# Shaping a nanobody against a DUF5615 domain-containing protein

The starting design is a nanobody that rests its three complementarity-determining regions (CDRs) and part of its framework against loops and helices of the target, a DUF5615 domain-containing protein from Chloroflexota. All structures and binding effects described here are computed, not measured.

Target sequence: MAAVTTRLYIALYTDADVNGKLASQIRKHGYDAVSAYEVGNAGFDDGQQIEYAIQQERAILTHNAQDFEPLYEKYWNEGREHWGIIISDQMPIGEMLRRLLRLLDSVDSGEMRNGLRHLGEFK

Starting nanobody: QLQLVESGGGLVQAGGSLRLSCTASGSTRMMGWFRQGPGKEREFVAVISAYDGSTYYVDSVKGRFTISRDNAKNTLYLQMNSLKSEDTAVYYCAAAASGGSGRLRYWGKGTRVTVSS

The predicted pose of the binder on its target:
Amino acid sequence: MAAVTTRLYIALYTDADVNGKLASQIRKHGYDAVSAYEVGNAGFDDGQQIEYAIQQERAILTHNAQDFEPLYEKYWNEGREHWGIIISDQMPIGEMLRRLLRLLDSVDSGEMRNGLRHLGEFK
Amino acid sequence: QLQLVESGGGLVQAGGSLRLSCTASGSTRMMGWFRQGPGKEREFVAVISAYDGSTYYVDSVKGRFTISRDNAKNTLYLQMNSLKSEDTAVYYCAAAASGGSGRLRYWGKGTRVTVSS
Repeated sequence: MAAVTTRLYIALYTDADVNGKLASQIRKHGYDAVSAYEVGNAGFDDGQQIEYAIQQERAILTHNAQDFEPLYEKYWNEGREHWGIIISDQMPIGEMLRRLLRLLDSVDSGEMRNGLRHLGEFK
Repeated sequence: QLQLVESGGGLVQAGGSLRLSCTASGSTRMMGWFRQGPGKEREFVAVISAYDGSTYYVDSVKGRFTISRDNAKNTLYLQMNSLKSEDTAVYYCAAAASGGSGRLRYWGKGTRVTVSS
């Protein structure tokens, strides 16, 4: 519900398969983002990555739809909460950044909570 | 499945240089280097994407180490300059297979680098 969310911006956590420089580019635009590389998590598996993101109250951005879509369904079925999963195809970092900025400007943290979104929605 | 073989390790004096190589037996989506020093856990060093060649480095090696790849040879390199005793470790090549989940699941046996003071 929008009243519970306080309309805060999404805080991002970028998975190790995402270009490690993306998080710093997002920060240059005034949003909160960190990468798996910046926090020493490059070797984590999917479960470790999402649990770290949950601990840090961050939505996770990943290219790994194959593993994270089933993980989303598992968490849904088990009633386990998370701060959101954002799936992106591989694309040039500039286009990825442009779409992410659109998402971050239009979707607040409450709307993202426990959700799954595809970056293709923000062309 | 995917096999990785590192080479190029050795003994080098502090301030010196060394180049590591890692040859993959097949196509990779991502490759990287990790290292394990005496009595320490394995730590990330550097990674390179096969998609666009983008790289990322742990802060302690930025400006001193350069990761690169030669697609024609399926070979990953780590050029290590201005070596310090703290760089002494077994260096491991890691890779994600092109058809797989994108995780760095495949690992070489490692190549030892010893930096003497």

Numbering is sequential along each chain and follows no antibody scheme. In CDR1, Met30 lies against target Asp17. In and around CDR2, Val47 meets target Tyr37, Tyr51 meets target Gln90 and Met91, and Tyr56 covers target Gly20 and Tyr37. From the framework, Phe34 contacts target Ala42 and Gly43, and Phe44 contacts target Tyr37 and Ala42. In CDR3, Ser101 makes a backbone hydrogen bond to target Asn64, and Arg103 forms salt bridges with target Asp15 and Asp46.

Each step makes one substitution in the working design, the best so far, and is judged against it.

## Step 1: Y56I

The binder is altered by Y56I, and its predicted grip loosens greatly. Tyr56 lies against target Gly20 and Tyr37, whereas the variant cannot be placed reliably. Branched isoleucine may be a poor replacement for a broad, flat ring.

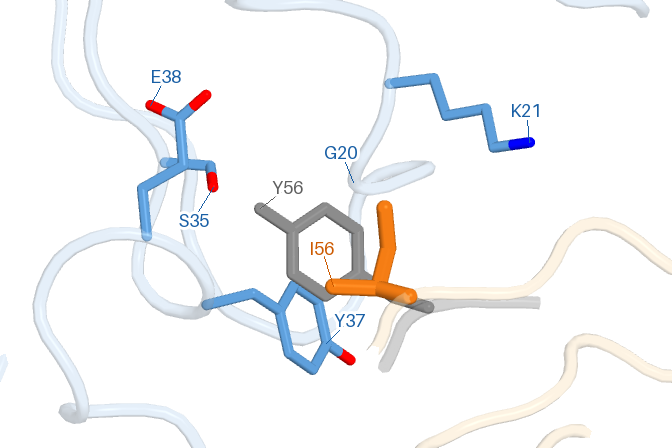
Y56I near target Gly20, Lys21 and Tyr37, with the old side chain gray, the new one orange and target residues blue. Here and below, any dashes link polar atoms that lie close in one sampled model; the discussion ignores those that don't recur across predictions.

## Step 2: Y51N

According to the model, Y51N sharply decreases binding. Tyr51 rests on the target loop carrying Gln90 and Met91; with asparagine, no dependable binding arrangement emerges. The small amide probably offers too little packing surface.

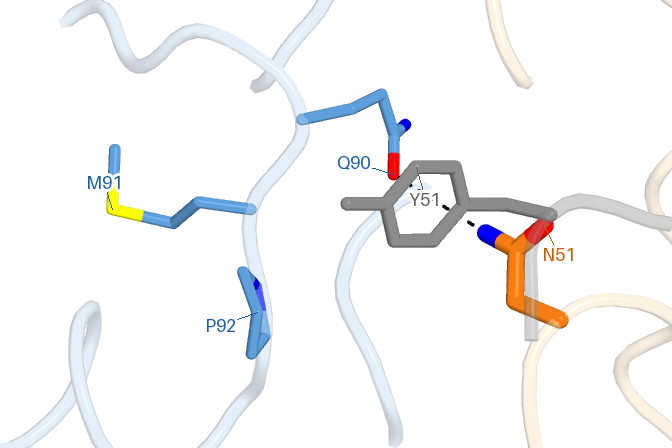
Y51N beside target Gln90, Met91 and Pro92.

## Step 3: R103M

In mutant R103M, predicted binding is much diminished. Methionine is long but uncharged, so it cannot reproduce the salt bridges to target Asp15 and Asp46. The variant's placement is uncertain, however, which leaves the cause open.

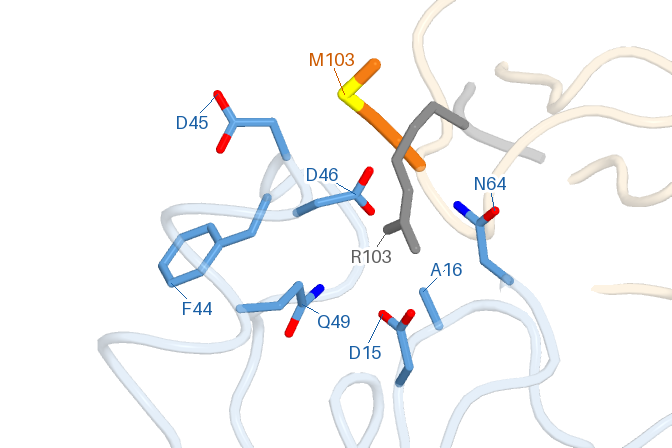
R103M among target Asp15, Phe44, Asp45 and Asp46.

## Step 4: L104F

After L104F, the binder is predicted to hold the target more tightly than the working design does. In CDR3, leucine only grazes target Ala42, while phenylalanine brushes Tyr37 as well. Elsewhere, binder Thr55 gains a backbone hydrogen bond to target Lys21, and binder Tyr56 settles against that lysine. Since the new ring's own contacts are light, it may help by adjusting how the nanobody sits. L104F is carried forward.

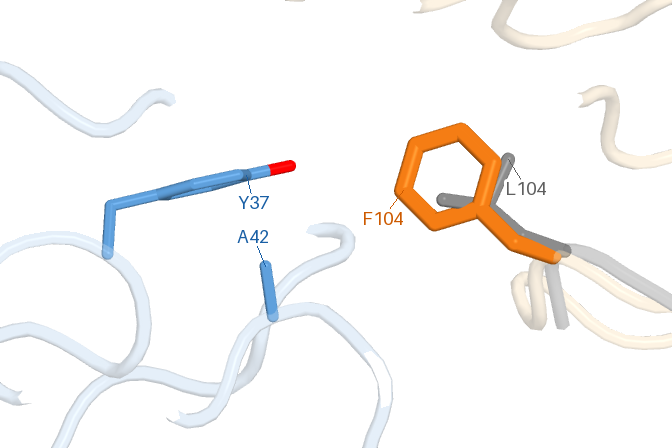
L104F near target Tyr37 and Ala42.

## Step 5: Y51L

The computed effect of Y51L is strongly detrimental. Tyrosine's contact with target Gln90 and Met91 gives way to a poorly defined complex. Leucine and asparagine both fall short, suggesting that the ring's shape or reach matters beyond simple hydrophobicity.

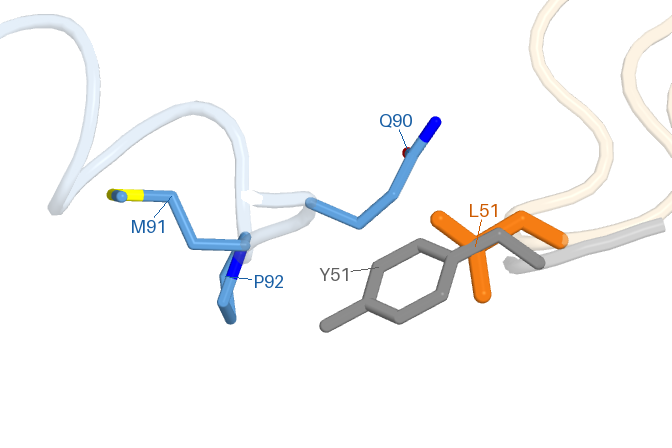
Y51L beside target Gln90, Met91 and Pro92.

## Step 6: S101F

Altering the binder by S101F greatly weakens its modelled grip. In the working design, Ser101 hydrogen-bonds to target Asn64 and Asp67. Phenylalanine lacks the hydroxyl and may crowd this polar site, although the variant gives no trustworthy structure to confirm that.

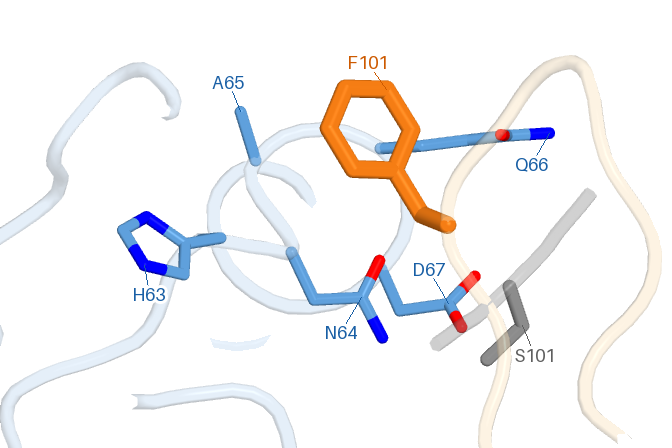
S101F laid onto the earlier design's pose, near target Asn64, Gln66 and Asp67.

## Step 7: M30K

The model indicates that M30K decreases binding. Methionine's packing against target Asp17 is exchanged for a hydrogen bond to the backbone of target Ala16. That bond may not repay the cost of drawing a charged group out of water.

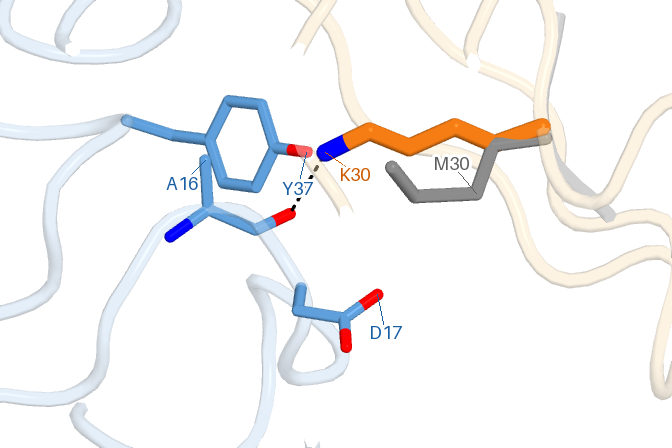
M30K near target Ala16, Asp17 and Tyr37.

## Step 8: R105H

Mutant R105H shows greatly diminished binding in the prediction. Arg105, in CDR3, forms a salt bridge with Asp67 on a target helix, while the histidine variant finds no convincing position. Shorter and mostly neutral, histidine probably cannot sustain the pairing.

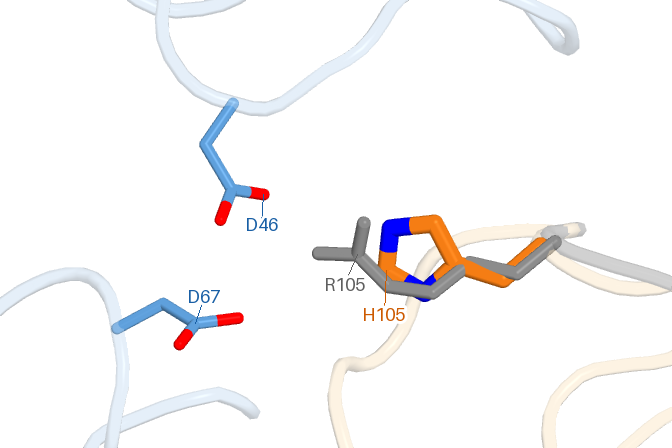
R105H with target Asp46 and Asp67.

## Step 9: R103S

After R103S, the binder is expected to hold on far more tightly than the working design does. Serine gives up the salt bridges to target Asp15 and Asp46 and only skims target Phe44, Asp45 and Asp46. Other binder residues gain, however: Arg29 pairs with target Asp17, Arg105 pairs with target Asp46, and Met30 reaches target Ala16.

A small residue here plausibly lets the surrounding interface fit better, which would also explain why long methionine brings no such benefit. A salt bridge must therefore be weighed against the contacts it may prevent. R103S joins L104F in the working design.

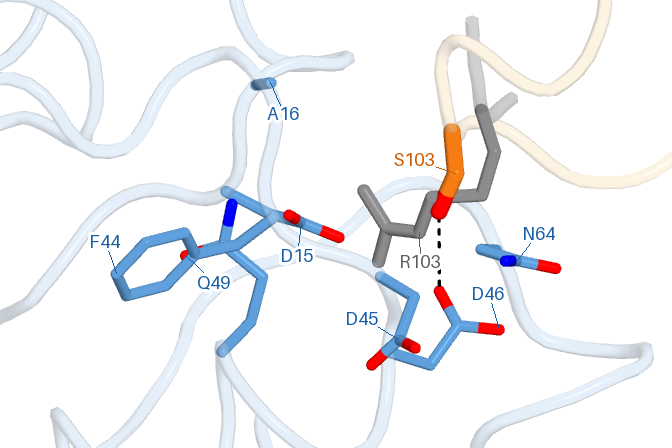
R103S among target Asp15, Phe44, Asp45 and Asp46.

## Step 10: S49F

The predicted effect of S49F is roughly neutral. Ser49, in CDR2, has no consistent partner, whereas phenylalanine lies against target Asp17, Val18, Asn19 and Tyr37. The contacts do not explain why this added packing brings no clear gain. Serine stays.

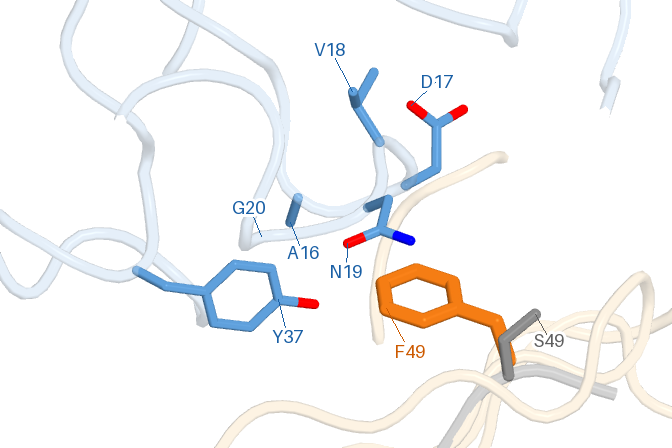
S49F near target Asp17, Val18, Asn19 and Tyr37.

## Step 11: Y56L

The binder is changed by Y56L, and its computed grip loosens. Leucine still meets target Gly20, Lys21 and Tyr37, but binder Met30 loses target Ala16 and binder Phe44 loses target Ala42. Together with Y56I, this suggests that tyrosine supports the overall fit in a way aliphatic side chains do not.

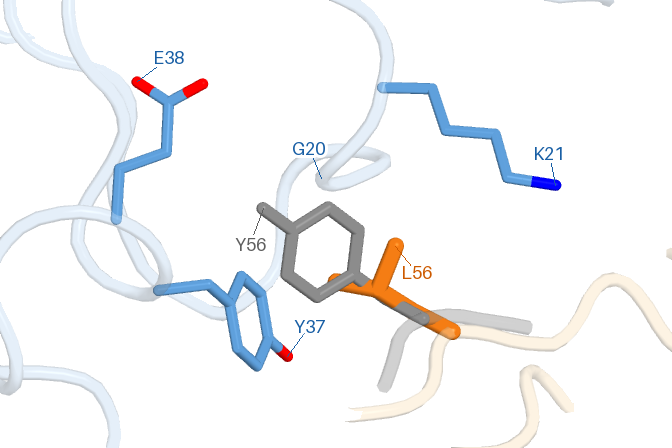
Y56L beside target Gly20, Lys21 and Tyr37.

## Step 12: G102K

According to the model, G102K decreases binding substantially. Gly102, in CDR3, lightly contacts target Asp17 and Asn64. Lysine presses against both and against target His63, to whose backbone it hydrogen-bonds, but binder Arg29 loses its salt bridge to target Asp17. The added bulk or charge seems to disrupt more than it contributes.

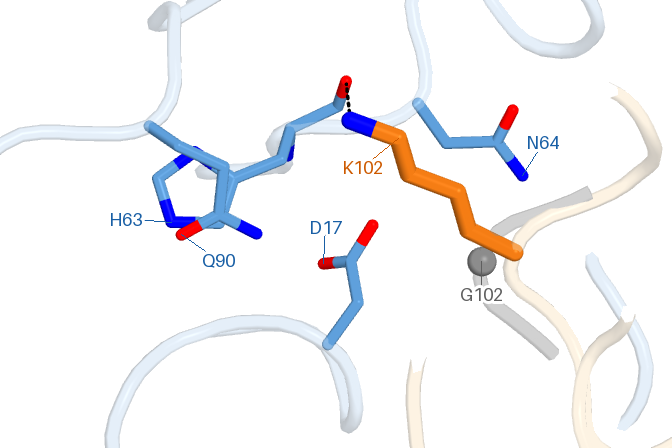
G102K near target Asp17, His63 and Asn64.

## Step 13: M30T

In mutant M30T, computed binding is severely diminished. Methionine packs against target Ala16 and Asp17, while threonine makes no lasting contact. Binder Ser103 gains packing with target Asp45, but the binder-to-target links Arg29–Asp17, Thr55–Lys21 and Arg105–Asp46 disappear. Methionine's uncharged reach may steady much of the interface.

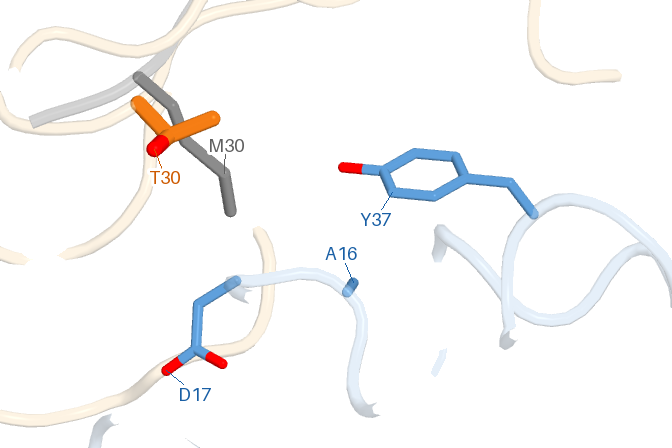
M30T near target Ala16, Asp17 and Tyr37.

## Step 14: V47N

After V47N, the modelled binder holds on more loosely than the working design does. Asparagine keeps valine's contact with target Tyr37 and adds a hydrogen bond to it, but binder Met30 loses target Ala16. A nonpolar group seems to suit this site better than an amide.

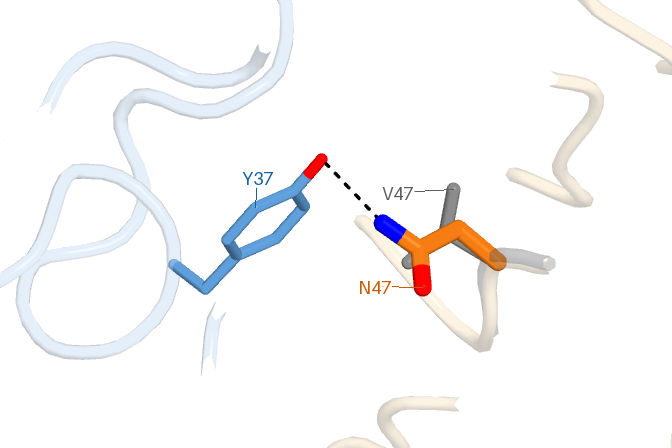
V47N beside target Tyr37.

## Step 15: S103G

The effect of S103G on predicted binding is highly unfavorable. Glycine still skims target Phe44 and Asp46, though no longer Asp45, and binder Arg105 loses its salt bridge to target Asp67. Glycine may leave CDR3 too flexible to position that arginine.

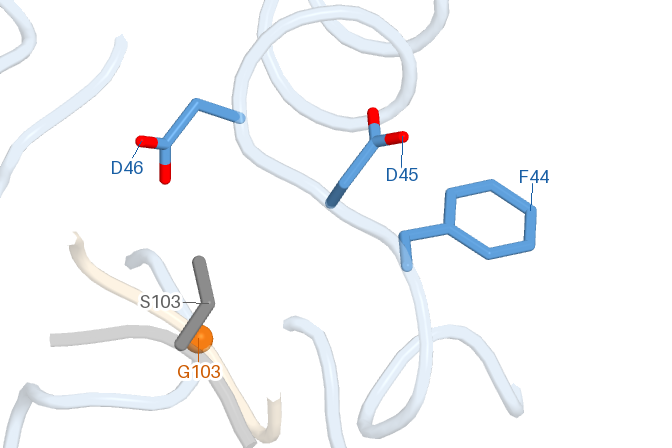
S103G near target Phe44, Asp45 and Asp46.

## Step 16: S103K

With S103K introduced, the binder's predicted grip becomes much looser. In place of serine's light contact, lysine lies against target Asp45 and Asp46 and forms a salt bridge with the latter. These contacts do not explain the decline, although it fits the inference that long side chains are awkward here.

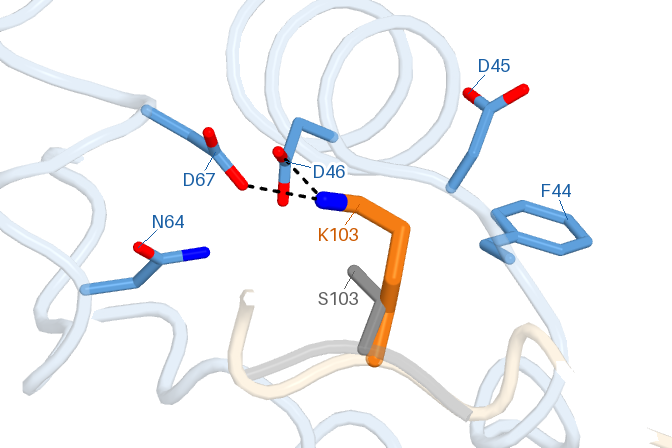
S103K among target Phe44, Asp45 and Asp46.

## Step 17: V47F

In the model, V47F greatly decreases binding. Valine fits against target Tyr37, but the phenylalanine variant has no well-supported placement. Its ring is probably too large for the space.

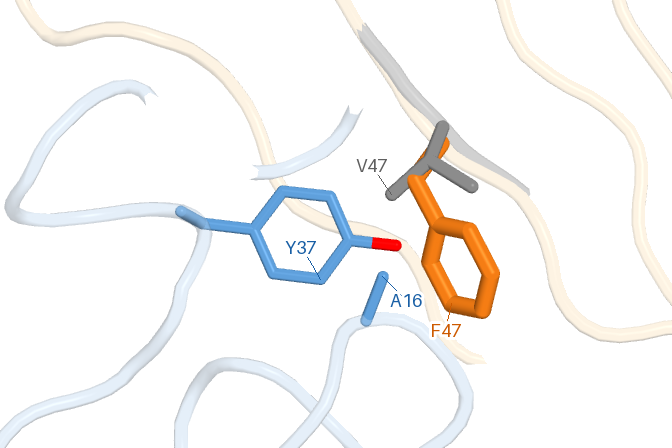
V47F near target Ala16 and Tyr37.

## Step 18: G99S

In mutant G99S, predicted binding is essentially preserved. Gly99, in CDR3, only brushes target Gln66, and serine has no regular partner, so the position appears peripheral. Glycine is retained.

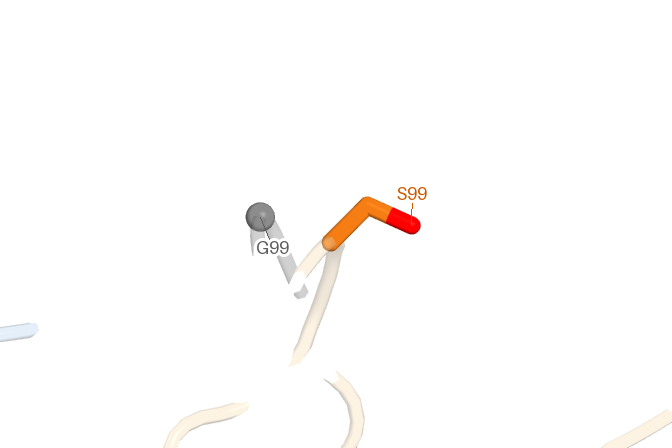
G99S, with no target residue close enough to be drawn.

## Step 19: Y51E

After Y51E, the binder is expected to hold on less tightly than the working design does. Glutamate keeps the contact with target Gln90 but not Met91, and binder Met30 loses target Ala16. A carboxylate is presumably a poorer neighbor for the target's methionine than an aromatic ring.

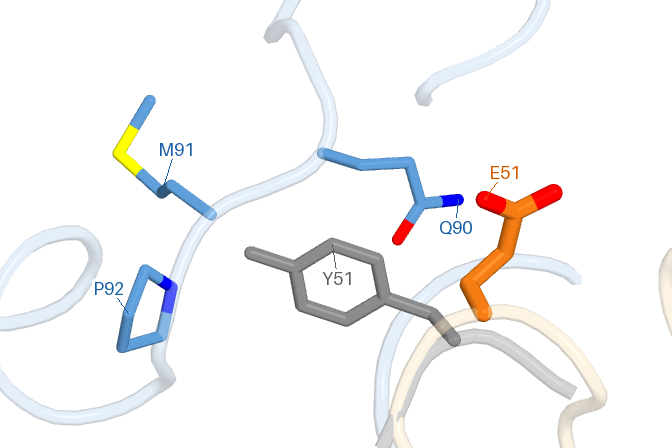
Y51E beside target Gln90, Met91 and Pro92.

## The resulting design: L104F/R103S

The best design overall carries L104F/R103S. It is predicted to bind far better than the starting nanobody, and its interface is modelled with confidence.

Final sequence: QLQLVESGGGLVQAGGSLRLSCTASGSTRMMGWFRQGPGKEREFVAVISAYDGSTYYVDSVKGRFTISRDNAKNTLYLQMNSLKSEDTAVYYCAAAASGGSGSFRYWGKGTRVTVSS

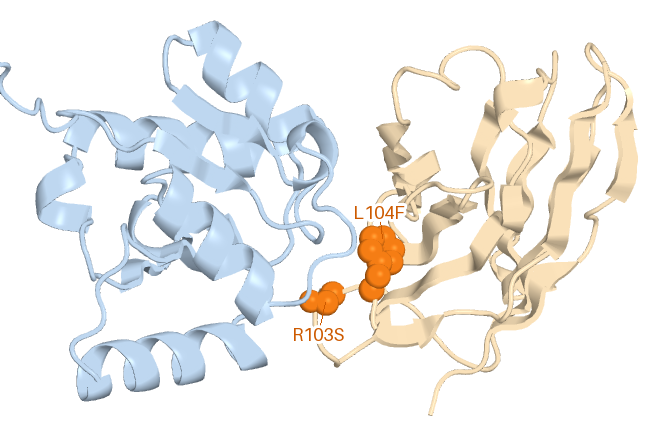
The whole final complex, with the target pale blue, the binder pale orange and the L104F/R103S side chains as orange spheres.

## What this target wants from a binder

The predictions favor nonpolar packing around target Tyr37 and Ala42, supplied by binder Phe34, Phe44, compact Val47 and Tyr56, with Phe104 in light contact. Tyrosine is preferred to every replacement tried at binder positions 51 and 56, as is methionine at 30, beside target Ala16 and Asp17.

They also favor well-placed arginines facing the target's acidic groups: binder Arg29 at target Asp17, and binder Arg105 at target Asp46 and Asp67. Binder Ser54, the Thr55 backbone and Ser101 add hydrogen bonds to target Asn19, Lys21 and Asp67, respectively. Binder positions 101 to 103 do best when small, with serine preferred even to glycine at 103.

The changes to avoid in the binder are bulk at 47 or 101 to 103, a polar amide at 47, and loss of Met30, Tyr51, Tyr56 or Arg105. An added local contact is no guarantee of stronger predicted binding, and the substitutions that help here make little contact themselves while other residues gain partners.